# Mutating a minibinder against a SPINDLY-family protein

The starting design was a 64-residue helical minibinder modelled against a putative O-linked N-acetylglucosamine transferase of the SPINDLY family, from Cyanophyceae.

Target: MALSLNNLAGLYDSQGRYTEAEPLHLEALDLRKRLLGDNHPDVATSLNNLAALYRSQGRYTEAEPLYLEAINIFRERLGENHPHTQTVYQNYLRMLSQLPEAELRQRFPDEVVEMLKPKPPHP

Starting binder: MTEEEKALARFKRAYKKIKEMYKKTGDKKGLEIFLLILFILFKLMPGIGEEAEKYMKEEEAKDQ

This is the structural model for those sequences.
């Protein structure tokens, strides 16, 4: 049931049908939390998918807390080196790299911003 | 310097700056998020994550 919702939401995501995907992601997340508990890795998968939906729409303030929650679950339950943990790390960094540079510099030291948005020198 | 050595040096500078910002603001939640971001950046780089982790551990020991 939750897997079928996730698969349909993923199909809508791939088609750019974000308004149709969002309620399915939310329902899958709610169902997994109710059935499996808040700290289950499948809940983290749903959080990551919903965060990716919000990131694709430029809704970064909504995406960030979801990525952070998914990261915490995956790190605790699967470990730092697990592929799911590594994937959500990459997704979170990709979202941060899409933020405006001025916003990043307000939040982070310049050294961190340069790691998130490396700029090759222009010729 | 090798690219790995340059990356580790950037990590160490960023870690120190984040710690300074925390001292000035007292923002524990912000510190935790910043340190997580640094950890993730270096965990995803080949060959660097262990040295960065070691450095953080050594720096936290000095704060005791």
């Amino acid at each position: 049931m939750a897997l079928s919702l996730n698969n349909l939401a993923g199909l809508y995501d791939s088609q750019g049908r974000y308004t149709e995907a969002e309620p399915l992601h939310l329902e899958a997340l709610d169902l997994r939390k109710r059935l499996l508990g808040d700290n289950h890795p499948d809940v983290a998968t749903s959080l990551n998918n919903l965060a990716a939906l919000y990131r694709s729409q430029g809704r970064y303030t909504e995406a960030e807390p979801l990525y952070l929650e998914a990261i915490n679950i995956f790190r605790e339950r699967l470990g730092e080196n697990h592929p799911h943990t590594q994937t959500v790390y990459q997704n979170y960094l990709r979202m941060l790299s899409q933020l405006p540079e001025a916003e990043l510099r307000q939040r982070f030291p310049d050294e961190v911003v340069e790691m998130l948005k490396p700029k090759p020198p222009h010729p | 310097m090798t690219e790995e050595e340059k990356a580790l040096a950037r990590f160490k500078r960023a870690y120190k700056k984040i710690k300074e910002m925390y001292k000035k603001t007292g923002d524990k939640k912000g510190l935790e998020i910043f340190l997580l971001i640094l950890f993730i950046l270096f965990k995803l780089m080949p060959g660097i994550g262990e040295e960065a982790e070691k450095y953080m551990k050594e720096e936290e020991a000095k704060d005791q």

The binder's second helix laid I37, I40, L41 and L44 across a largely hydrophobic target surface that included Y89, Y92, L93, L96 and M115. Its first helix ran past target P109, E111 and V112. All structures and binding effects here were computed by predicting and scoring the complex, and none was measured.

## 1. I37V

Binder I37, on helix 2, rested against target Y92, L96 and F108. Shortening it to valine left predicted affinity about the same, and the start remained the running best. Valine reached the same partners, so the extra carbon seemed dispensable.

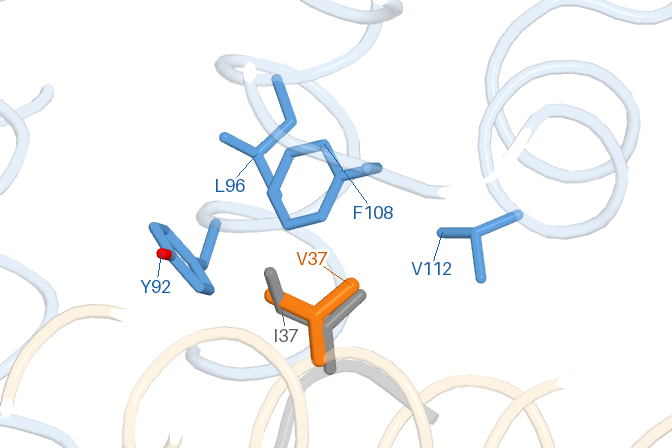
I37V, with the old side chain in gray, the new one in orange, and target Y92, L96, F108 and V112 in blue. Here and below, any dashes link polar atoms that lie close in one sampled model; the text counts only contacts that most of the models share.

## 2. A14L

On helix 1, binder A14 only grazed target E111. Leucine was expected to enhance affinity, and this design became the running best. L14 settled against E111, whose salt bridge to binder K17 gave way to bridges with binder R10 and R13. Fuller packing, the rearranged charge pairs or both may have contributed.

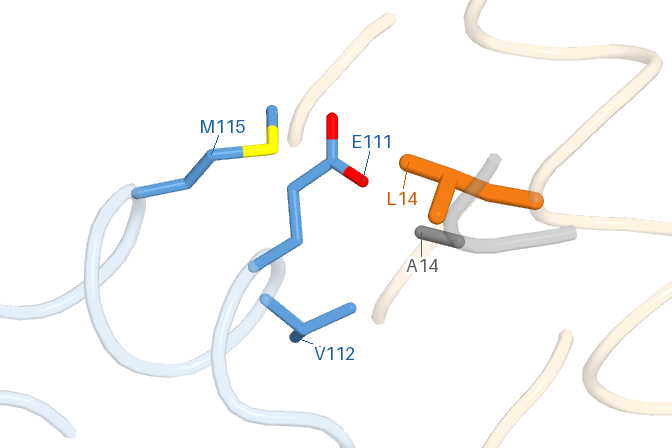
A14L beside target E111, V112 and M115.

## 3. K43T

Binder K43, on helix 2, touched target E80 and Y89 and hydrogen-bonded to N81. Threonine scored about level and was not kept. It retained only the Y89 contact, suggesting that the hydrogen bond added little.

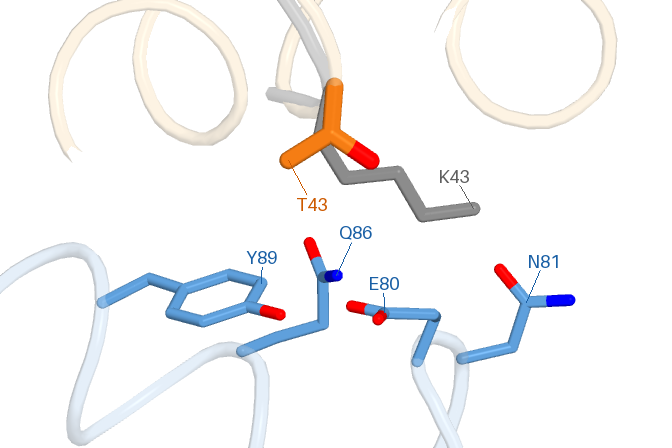
K43T with target E80, N81, Q86 and Y89.

## 4. L41K

In helix 2, binder L41 sat among target L93, M115 and L116. Lysine there was predicted to destabilize the complex. It touched M115 and hydrogen-bonded to its backbone but lost both target leucines. That bond probably could not repay the cost of putting a charge in a greasy site.

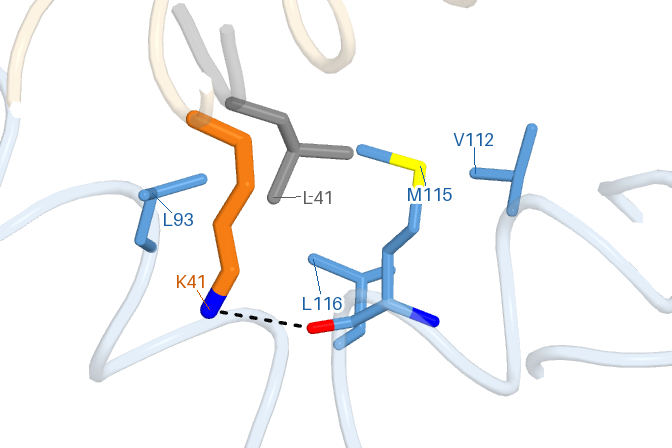
L41K among target L93, V112, M115 and L116.

## 5. L14K

Binder L14, which leaned on target E111, was changed to lysine. Predicted affinity was lower. The binder could not be placed reliably, so there were no new contacts to interpret, but a nearby glutamate was apparently not enough to make a positive charge favorable.

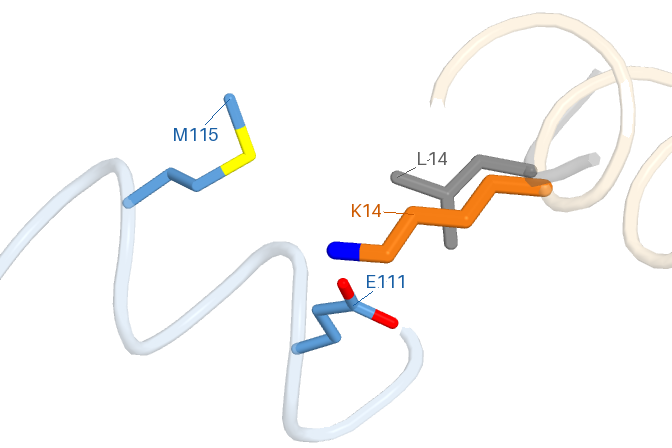
L14K laid onto the earlier design's pose, with target E111 and M115.

## 6. E53K

Binder E53, on helix 3, lay near the similarly charged target E80. Reversing its charge made no appreciable difference to the score, and glutamate stayed. Lysine did contact E80, but water may have screened the charges enough that neither sign mattered much.

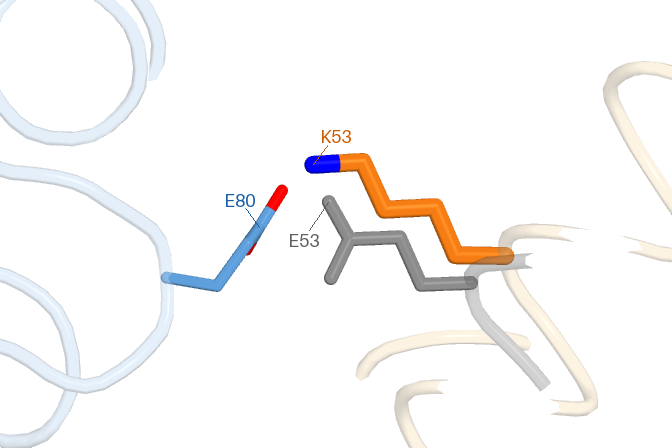
E53K next to target E80.

## 7. L14N

Here asparagine replaced binder L14 alongside target E111. The mutation was expected to hurt, and again no trustworthy binding arrangement emerged. Since alanine was workable and lysine also fell behind, this position probably preferred a nonpolar side chain.

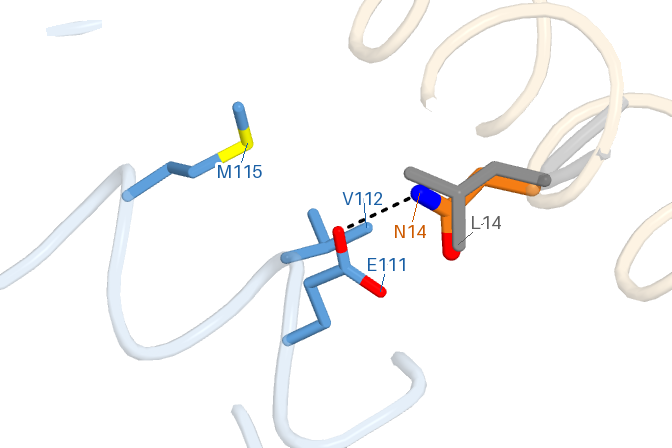
L14N with target E111, V112 and M115.

## 8. I40Y

Binder I40, nestled against target Y89, Y92 and L93 from helix 2, became tyrosine. This design was inferior by the score. Its placement was too uncertain for contacts to explain why, though a long ring with a polar tip may not have fitted the space.

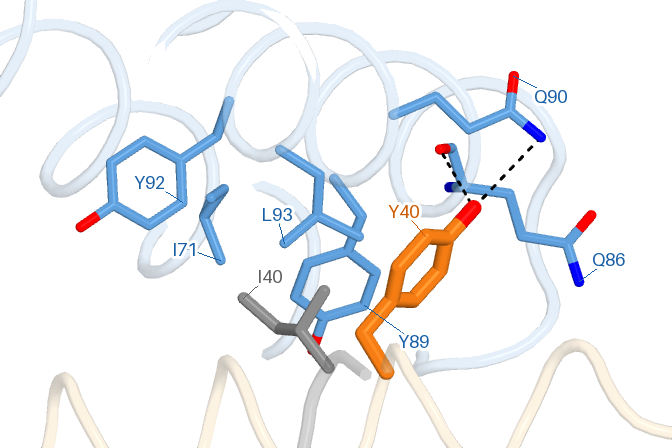
I40Y amid target residues including Y89, Y92 and L93.

## 9. I37V

Valine was tried again, now with L14 present, where binder I37 met target Y92, L96 and F108. Predicted affinity hardly moved, and isoleucine was retained. The same partners stayed in contact, consistent with either branched side chain filling the site adequately.

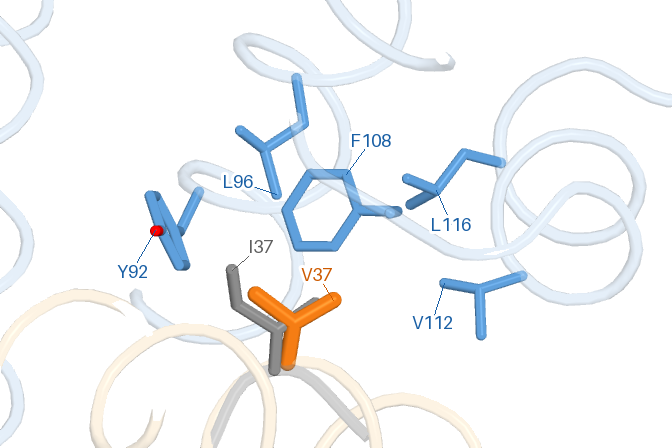
I37V with target Y92, L96, F108, V112 and L116.

## 10. F34A

Binder F34, on helix 2, covered target F108, P109 and V112. Cutting it back to alanine was expected to enhance affinity greatly, giving a new running best.

A34 touched only target F108, but helix 1 gained contacts: binder L14 reached target V112, while binder K17 and I18 met target P109. The phenyl ring had likely been obstructing the neighboring helix. A residue can look well packed and still keep the rest of a binder from seating.

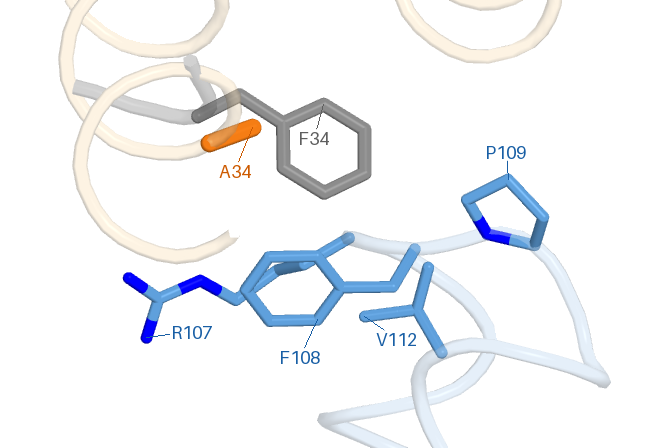
F34A facing target R107, F108, P109 and V112.

## 11. R10M

Binder R10, on helix 1, contacted target M115 and formed a salt bridge with E111. Methionine was roughly neutral by the score and was not adopted. It made no lasting target contact, but binder K17 picked up a bridge to E111, which may have compensated.

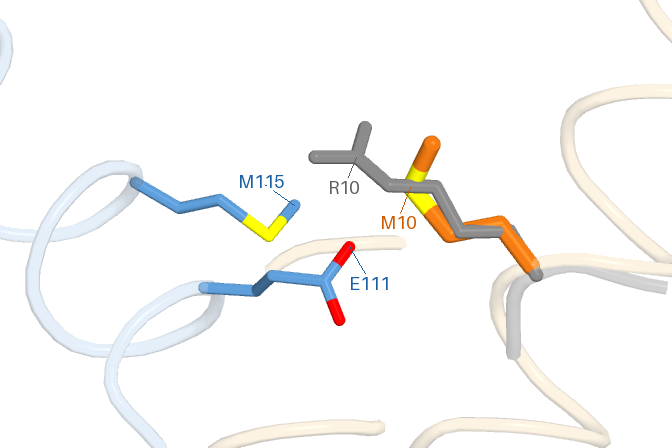
R10M near target E111 and M115.

## 12. K43F

Phenylalanine replaced binder K43, which lay against target E80 and Y89 and hydrogen-bonded to N81. Predicted affinity was essentially unchanged, so lysine stayed. The ring touched target E80, Q86 and Y89, perhaps trading a weak polar interaction for equally modest packing.

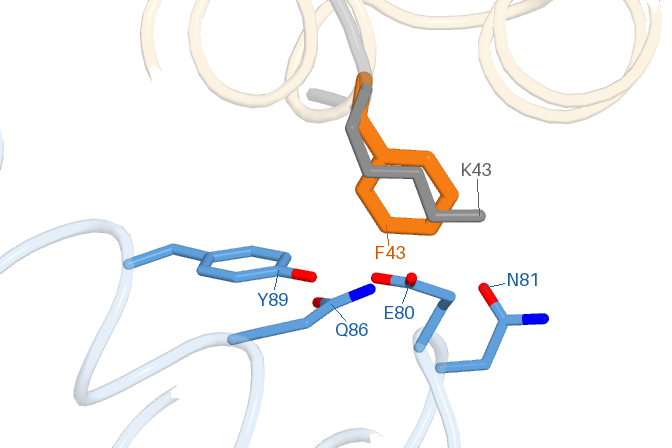
K43F with target E80, N81, Q86 and Y89.

## 13. L36Y

Binder L36, on helix 2, only brushed target L68, I71 and R75 in the running best. Tyrosine was expected neither to help nor to hurt and was left out. It rested on target I71, a contact possibly too peripheral to matter.

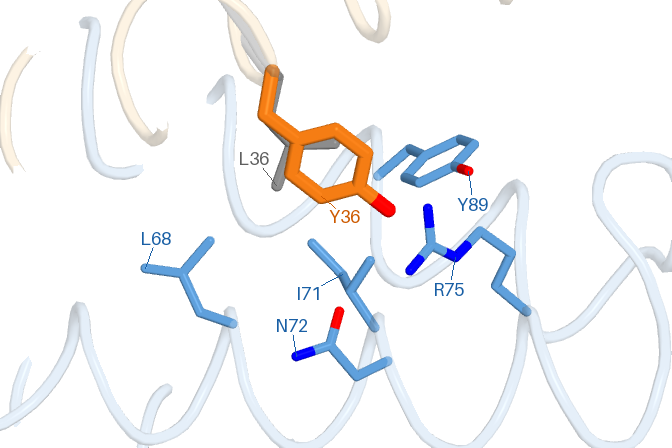
L36Y near target residues including L68, I71 and R75.

## 14. P46Y

Binder P46, late in helix 2, had no persistent contact with the target. Tyrosine there was predicted to stabilize the complex substantially, and this design took over as the running best.

Y46 itself merely skimmed target M115, while binder M45 gained a contact with that residue and binder R10 lost one. These small shifts did not fully explain so large a gain. Proline lacks a backbone amide hydrogen and strains helices, so replacing it may have let this turn present M45 better.

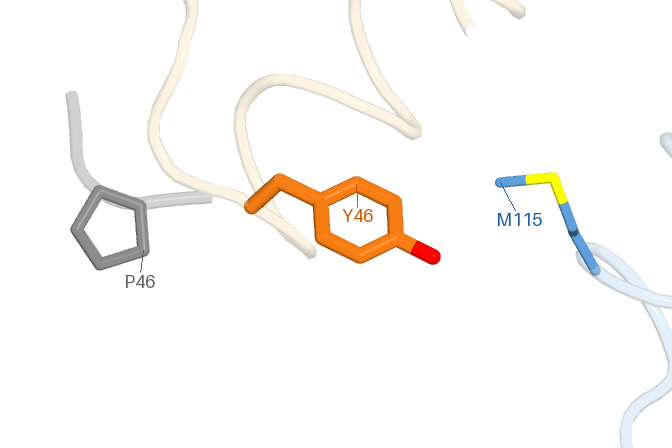
P46Y by target M115, with the old binder laid onto the new pose.

## 15. K43F

With Y46 in place, binder K43 still met target E80, N81 and Y89, and was again changed to phenylalanine. The designs scored about alike, and the running best stood. As before, the ring contacted target E80, Q86 and Y89, reinforcing the impression of a tolerant position.

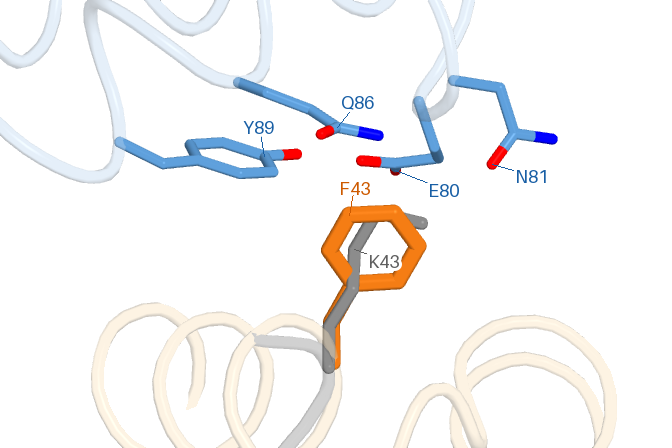
K43F alongside target E80, N81, Q86 and Y89.

## 16. I18Y

Binder I18, on helix 1, sat against P109 in a target loop. With tyrosine, predicted affinity was far lower. Y18 touched both P109 and target V112, but binder Y22 lost its packing against target R107. The larger side chain may have wedged helix 1 away from that part of the target.

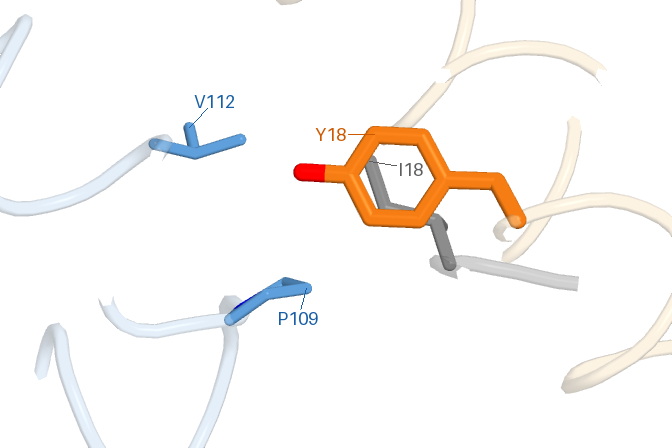
I18Y against target P109 and V112.

## 17. I33D

Aspartate replaced binder I33, a helix 2 residue touching target L68. The score stayed about where it was, and the mutation was not carried forward. D33 lay near the negative charge of target E64, so the contacts did not explain the lack of a penalty. Exposure to water may have softened the repulsion.

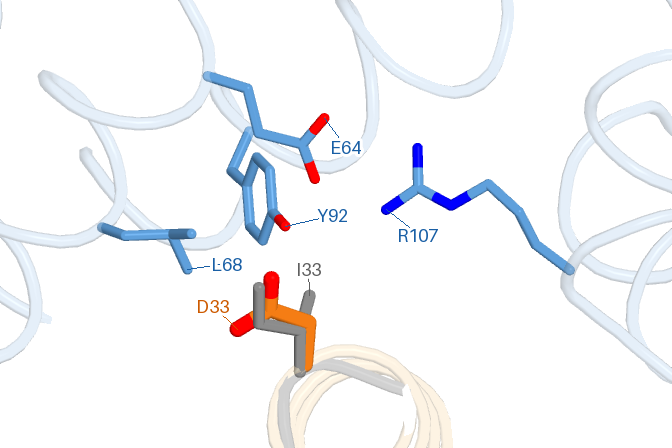
I33D with target E64, L68, Y92 and R107.

## The best design and what the target wants

The best design overall was design 14, which combined A14L, F34A and P46Y. Its interface was confidently modelled, and its predicted affinity was far higher than that of the start.

Final binder: MTEEEKALARFKRLYKKIKEMYKKTGDKKGLEIALLILFILFKLMYGIGEEAEKYMKEEEAKDQ

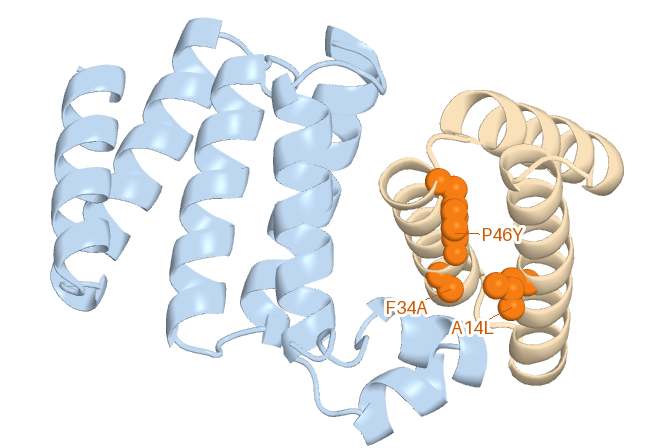
The whole final complex, with the target pale blue, the binder pale orange and side chains that differ from the start as orange spheres.

The predictions favored a hydrophobic face on helix 2, with binder I37, I40, L41 and L44 covering the target surface around Y89, L93, F108 and M115. Binder position 37 accepted isoleucine or valine, while 40 preferred isoleucine to tyrosine and 41 preferred leucine to lysine. The largest predicted gains came from a small residue at 34 and from tyrosine in place of proline at 46.

On helix 1, the predictions favored nonpolar leucine at 14 and isoleucine at 18, with basic residues close enough to pair with target E111. Binder positions 10, 33, 36, 43 and 53 tolerated the mutations tried. The changes to avoid, by these predictions, were polar or charged residues at 14, a positive charge at 41, and bulky aromatic rings at 18, 34 and 40.